The target is a phosphotyrosine protein phosphatase I domain-containing protein from Verrucomicrobiota.

Target sequence: MTNKNKLKFSPLFPNSPPTESSPISSNNLVDAQKPLLPKQSGNSLDHRYQSDDSYTILFLSKRGMSRSPLAREVLREKISRSPFFGKYRVSSRGVTQAYDQCPIDGNLRTYADKLGYVLQGYSRFATLPDLAQADLLIPLDHESDDFTKVHRHALRGKVQSFGTFLPAGSSPFVDDPYDRDEDVSTEETYNEIIHYIRLGCSKILLEIPSLISKD

Starting minibinder sequence: SERERLARAIAEFNRYRDEFAEKLRRGEVTPQDAMALMLALYEVRARQRGVPDEDFEKKTRRYLELLSPFLEEDEIEALRMVLEEMAARRAAA

Folding the sequences together gives this model.
Amino acid sequence: MTNKNKLKFSPLFPNSPPTESSPISSNNLVDAQKPLLPKQSGNSLDHRYQSDDSYTILFLSKRGMSRSPLAREVLREKISRSPFFGKYRVSSRGVTQAYDQCPIDGNLRTYADKLGYVLQGYSRFATLPDLAQADLLIPLDHESDDFTKVHRHALRGKVQSFGTFLPAGSSPFVDDPYDRDEDVSTEETYNEIIHYIRLGCSKILLEIPSLISKD
Amino acid sequence: SERERLARAIAEFNRYRDEFAEKLRRGEVTPQDAMALMLALYEVRARQRGVPDEDFEKKTRRYLELLSPFLEEDEIEALRMVLEEMAARRAAA
Repeated sequence: MTNKNKLKFSPLFPNSPPTESSPISSNNLVDAQKPLLPKQSGNSLDHRYQSDDSYTILFLSKRGMSRSPLAREVLREKISRSPFFGKYRVSSRGVTQAYDQCPIDGNLRTYADKLGYVLQGYSRFATLPDLAQADLLIPLDHESDDFTKVHRHALRGKVQSFGTFLPAGSSPFVDDPYDRDEDVSTEETYNEIIHYIRLGCSKILLEIPSLISKD
Repeated sequence: SERERLARAIAEFNRYRDEFAEKLRRGEVTPQDAMALMLALYEVRARQRGVPDEDFEKKTRRYLELLSPFLEEDEIEALRMVLEEMAARRAAA
């Protein structure tokens, strides 16, 4: 493997010191890709450790059992590694009342756990107070997008579909794992969903300040 | 004002840049340091709206190369998407 830290550091900073003095510590990046996941301690205590001025990001999906809880946990993890820690509350809800308080999708839990995301608990149906509390609402499917339109009178936040955070030409939404093509394996289906949700959440992280402006 | 917010974004970027450079010299950079610099860089870009800047795009690509050993693959890909969006806006102007 090429040692990237041996490359001559091109000075992007005026009067930067020489870079040859820091060779060995860079070789300890083997575990840099494994997330340290303090989500358990943060997730269960969100309201106690959030500031009164914290902003709320609400992910929505049809059932609230798979795509939106994953997006919640992925974005929480990225925020926890950033200067935004403590400034944003991230929640997830379903928009189909029949699926209120259902267990998180077991296949999703299995595949997300391999990446260090612990998905526990139950789906919650979105109430009007839930919608009103959100500064940014991110529907992951057409059902949840339509739900925000039906209830637009209760919103005070911005609505922006998840696909707008994906590469140009992408679907505006994330495929429902329950509608998967029978020619595609369960593992392939879930790994693709996880990939797009991770990518979209990285883009959301970059854009949070502009999306939730307090000027 | 927008000018004041841009100035604060630039000052914040310069602070994270200097801290990152110091830690890089010591071999003490963490993923958190890389994330902070990445976000500060993006904030400056967001505040420079309406003006394509080829030199800043080049600097952003150089920062991406510098940061990439410390970021996850999806974070790197998100930054590349931003660079492509900037290039598209410049070409359309």

All structures and binding effects described here are computed predictions, not measurements.

The first trial, R3Q+A34V, is predicted to bind worse than the starting design, which remains the baseline. Neither binder position, in helices 1 and 2 respectively, holds a steady target contact before or after substitution. The binder shifts on the target, but the contacts do not explain the loss.

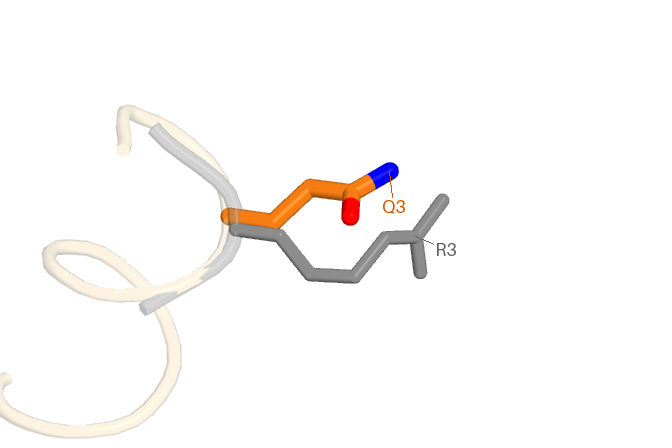
R3Q is shown with the old side chain gray and the new one orange; target residues, blue in close-ups, are too distant to be drawn. Throughout, dashed lines are the polar contacts of just the one model drawn; the text follows the consensus of the predictions, so the two can differ.

E72Q+D74Y brings a large predicted loss of affinity. In the baseline, the binder's loop residue E72 forms salt bridges with target K78, R81 and R198, while D74 in helix 4 pairs with K78 and R198 and hydrogen-bonds to target S202. Both replacements hydrogen-bond to R198, but the salt bridges disappear and the binder docks differently. This basic patch appears to need negative charge, although the trial cannot divide the cost between the substitutions.

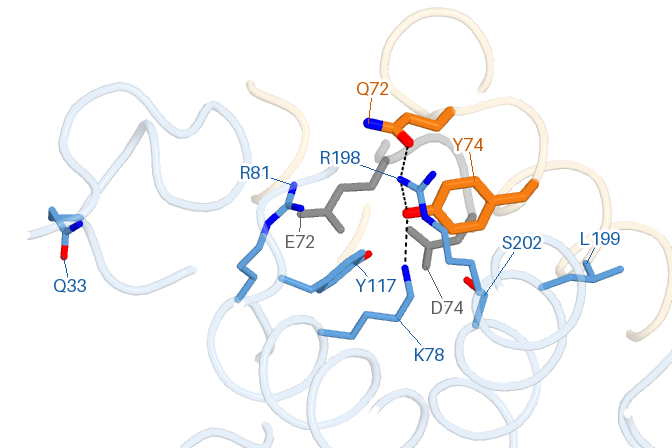
E72Q+D74Y is shown with target K78, R81, R198, L199 and S202.

P31N+E85D improves modelled binding and becomes the baseline. In helix 2, P31 has no lasting partner, whereas N31 lies against target R81 and hydrogen-bonds to it, as an amide oxygen readily does with arginine. In helix 4, the shorter D85 gives up the salt bridge from E85 to target K203. The binder shifts, gaining contacts with target L7 and F9 and losing some elsewhere. The new hydrogen bond may contribute to the gain, but neither substitution is tested alone.

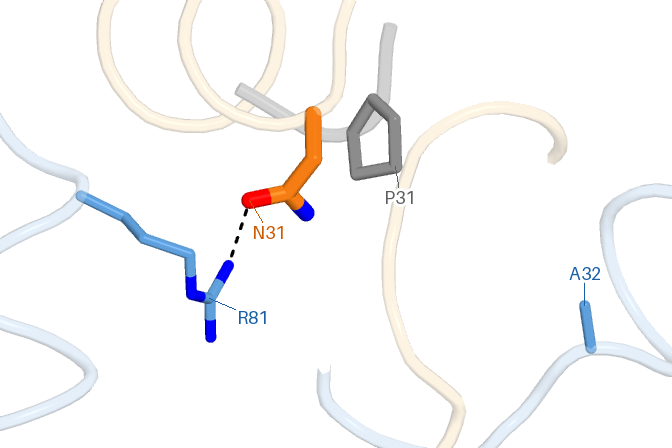
P31N is shown with target A32 and R81.

Against this baseline, N31E+Y63F is expected to be the weaker binder. Although glutamate could pair with arginine, E31 only grazes target R81, and the hydrogen bond is lost. In helix 3, Y63 rests on target F9 and L12 and hydrogen-bonds to the backbone of S10 and L12; F63, lacking the hydroxyl, retains none of this in a different binding pose. Either loss could matter.

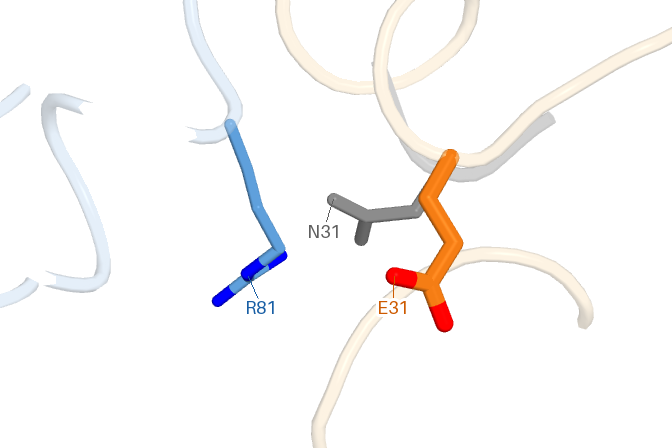
N31E is shown with target R81.

With F13L+E75P in the sequence, predicted affinity is far lower. The baseline sets F13 of helix 1 against target F9 and pairs E75 of helix 4 with target K78 and R81. The variant cannot be placed reliably, so its contacts are unknown. Proline removes both the charge and a backbone hydrogen-bond donor and may distort helix 4, though F13L could share responsibility.

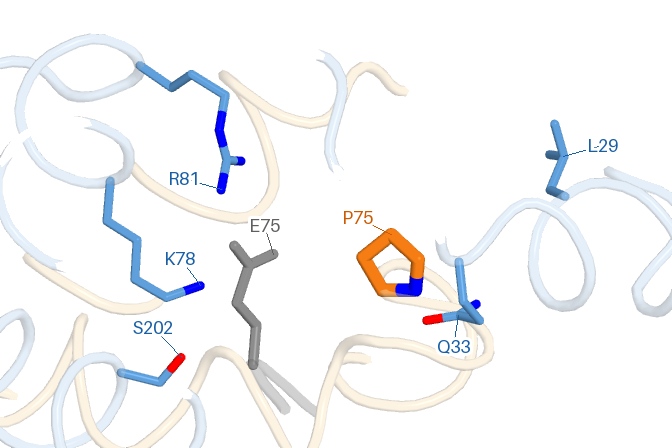
E75P is overlaid on the earlier pose, with target K78, R81 and S202.

The L6Q+Y42L variant is computed to bind more strongly and becomes the baseline. Position 6 in helix 1 loses only a marginal contact with target L7. In helix 2, Y42 lies against target L206 and E207, whereas L42 touches just L206, and binder V82 now reaches L206 too. A smaller aliphatic side chain may let the helices settle around this leucine, but its effect is not separated from that of L6Q.

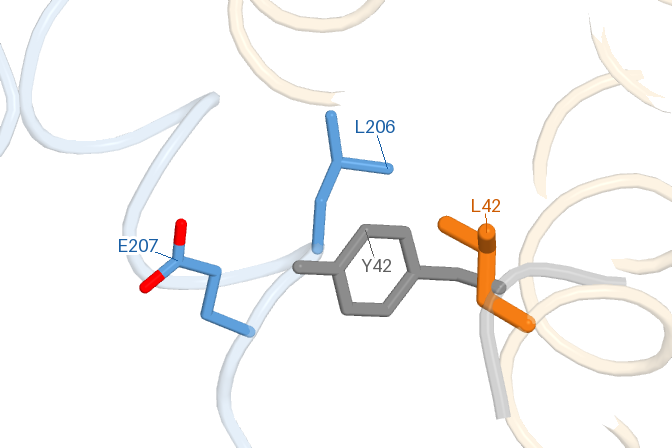
Y42L is shown with target L206 and E207.

Next to the new baseline, E72Y+D85E is predicted to bind about equally well and is not retained. Y72 gives up the salt bridge to target R198 and merely brushes R81. Binder D85 by now reaches target K203, close to the like charge of E207, and E85 does the same. Either acid seems acceptable there, and the bridge from position 72 looks dispensable.

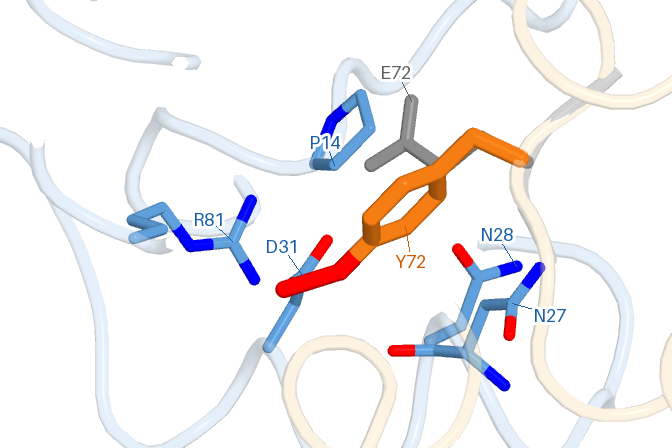
E72Y is shown with target P14, N27, N28, D31 and R81.

A34V+E72Y registers little change in computed affinity, so the baseline stands. Binder position 34 still has no stable partner. Y72 trades the bridge to target R198 for packing against target V30, while helix 1 gains contacts with target N5, K6 and L7. Added contacts do not necessarily make a better design.

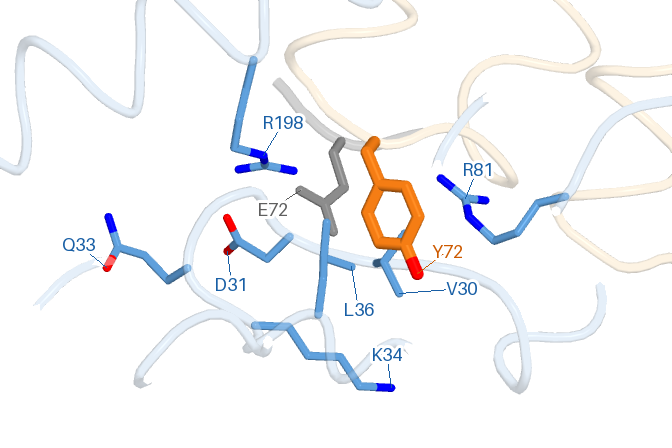
E72Y is shown with target V30, D31, R81 and R198.

A46L+Y63E impairs predicted binding. In helix 2, the small A46 fits against target P209, whereas L46 meets S210 instead as the binder shifts. Binder Y63 has no persistent contact in this baseline, nor does E63. Leucine may be too bulky beside P209, although an effect of the new charge on helix 3 cannot be excluded.

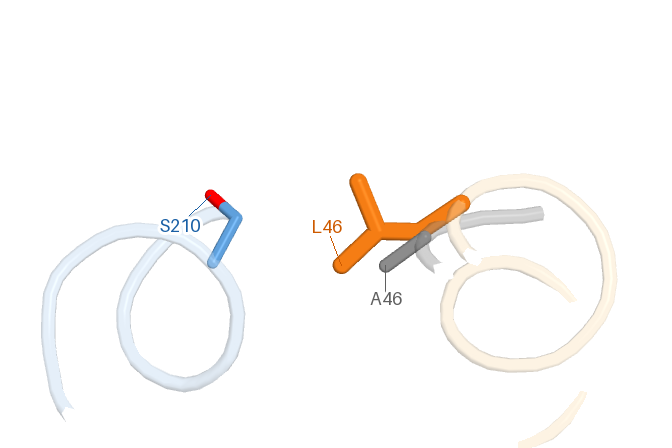
A46L is shown with target S210.

L41Y+E72Y is expected to be about as good a binder as the baseline and is set aside. Position 41 in helix 2 engages the target with neither side chain. Losing the bridge from binder E72 to target R198 again carries no evident net cost, and binder Y16 gains a contact with target P83.

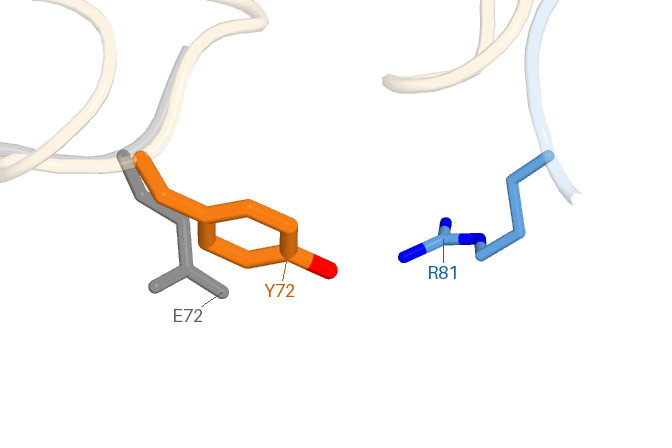
E72Y is shown with target R81.

Once V44L+E72L is introduced, modelled affinity is essentially unchanged, and the baseline stays. Position 44 in helix 2 remains without a steady partner, and L72 only skims target R198. Both aromatic and aliphatic replacements of E72 are thus tolerated. This points toward D74Y as the costlier part of E72Q+D74Y, though that trial used an earlier baseline in which E72 was more engaged.

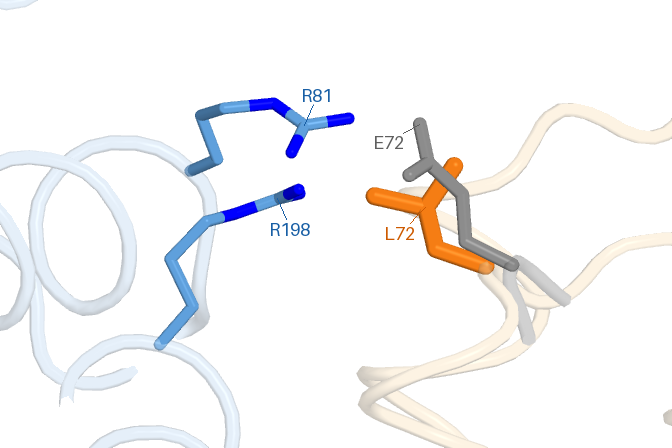
E72L is shown with target R81 and R198.

The A36I+E75L variant is computed to bind more weakly than the baseline. In helix 2, I36 rests on target P83 just as A36 does. Binder E75, now only loosely touching target K78 and S202, becomes a leucine lying against S202 and L206. Despite that added packing, the branched isoleucine may crowd P83, or removing an acid near the basic patch may weaken electrostatic attraction.

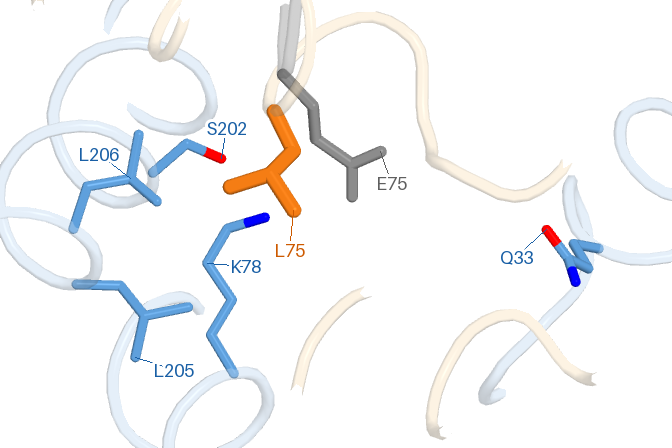
E75L is shown with target K78, S202, L205 and L206.

Compared with the baseline, R25E+M81L is predicted to bind about equally well and is not carried forward. The charge reversal in helix 1 involves no steady target contact. In helix 4, L81 covers the same target residues as M81: L166, P167, L199 and K203. This largely nonpolar surface appears to accept either hydrophobic side chain.

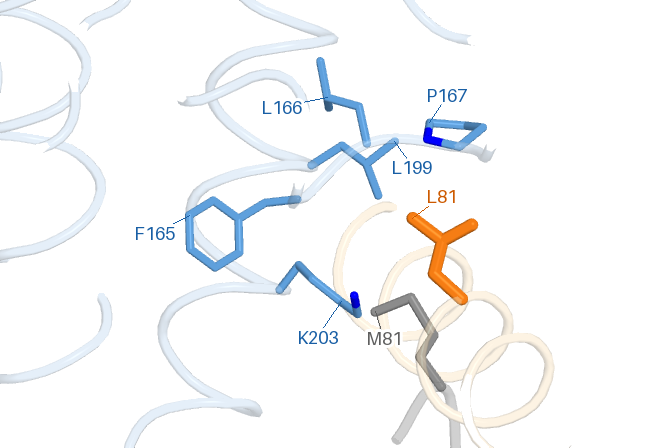
M81L is shown with target F165, L166, P167, L199 and K203.

L39Q+L71F brings a large loss of computed affinity. In helix 2, L39 sits against target F84, L205 and L206. Q39 keeps F84 and L205, even hydrogen-bonding to the L205 backbone, but loses L206. The binder's loop position 71 has no stable partner in either form. A likely explanation is that the hydrogen bond fails to repay the cost of placing an amide in a hydrophobic site, although F71 might act through the binder's fold.

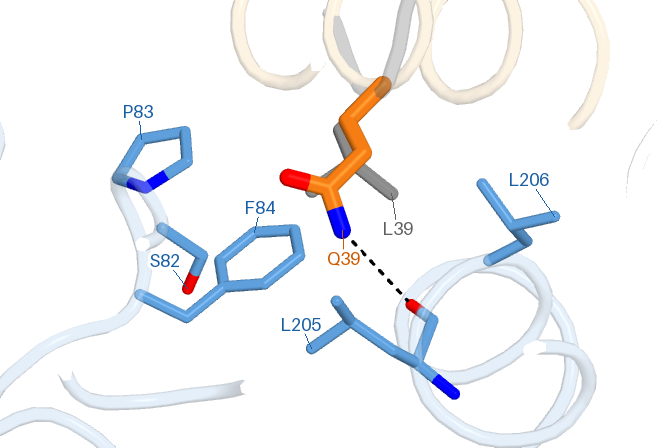
L39Q is shown with target S82, P83, F84, L205 and L206.

R17P+L41M severely impairs modelled binding. Neither binder position holds a target contact before or after, yet the binder adopts a different pose. Direct contacts offer no explanation; proline within helix 1 plausibly disrupts the scaffold that supports the binding face.

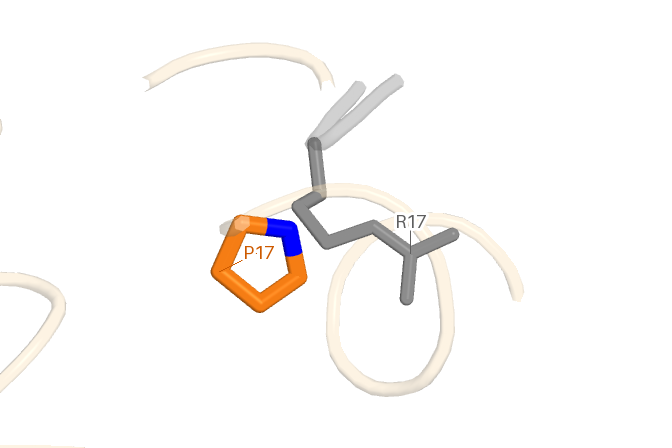
R17P is shown with no target residue near enough to be drawn.

Versus the baseline, Y16W+L39M is predicted to be the weaker binder. W16 in helix 1 loses the glancing contact of Y16 with target P83. Binder M39 retains target F84 and L205 and extends toward S82 and P83, but, like Q39, leaves L206. Both trials suggest that leucine's shape matters here along with its hydrophobicity, though neither isolates position 39.

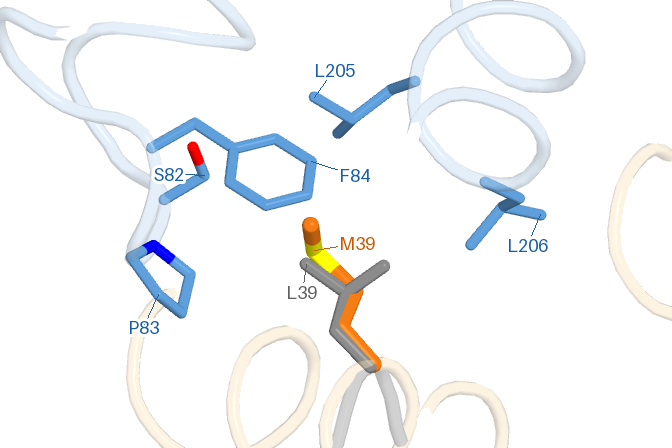
L39M is shown with target S82, P83, F84, L205 and L206.

With F20M+E43D in place, expected affinity is about the same, and the baseline is kept. In helix 2, D43 lies against target P209 as E43 does, so the shorter acid seems sufficient. M20 gains a contact with target L12, and other helix 1 residues reach target N5, L7 and K8, again without net benefit.

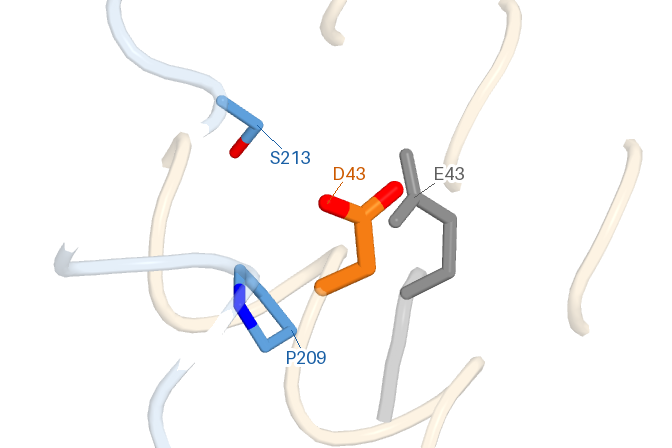
E43D is shown with target P209 and S213.

The best design overall carries L6Q+P31N+Y42L+E85D. It is predicted to bind far better than the starting design, with a confidently modelled interface.

Final sequence: SERERQARAIAEFNRYRDEFAEKLRRGEVTNQDAMALMLALLEVRARQRGVPDEDFEKKTRRYLELLSPFLEEDEIEALRMVLEDMAARRAAA

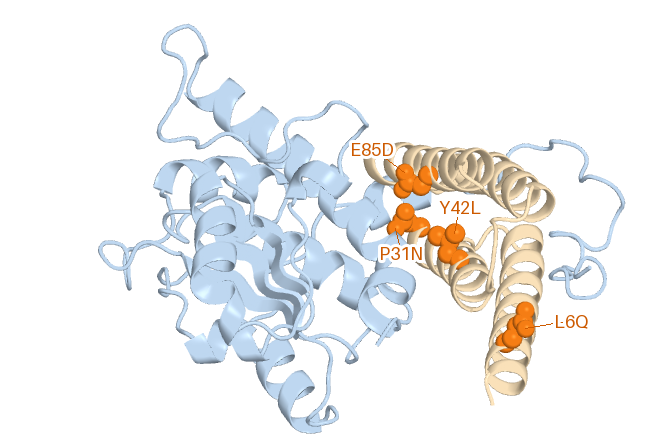
The final complex is shown with the target pale blue, the binder pale orange and the substituted side chains as orange spheres.

The predictions favor a binder whose helices 2 and 4 present aliphatic side chains around target L206. Binder L39 spans target F84, L205 and L206, supported at L206 by binder L42, L79 and V82. Methionine or leucine at position 81 covers target L166, P167 and L199, and alanine appears to suit positions 36 and 46, facing target P83 and P209.

Around this core, they favor an acid at binder position 74 for target K78 and R198, asparagine at 31 for target R81, and probably glutamate at 75. Either acid serves at 43 and 85, and position 72 is permissive in the final background. Since all substitutions come in pairs, the cautions are inferences: avoid replacing L39, enlarging the alanines that face target prolines, stripping the acids opposite the basic patch, or putting proline into the helices.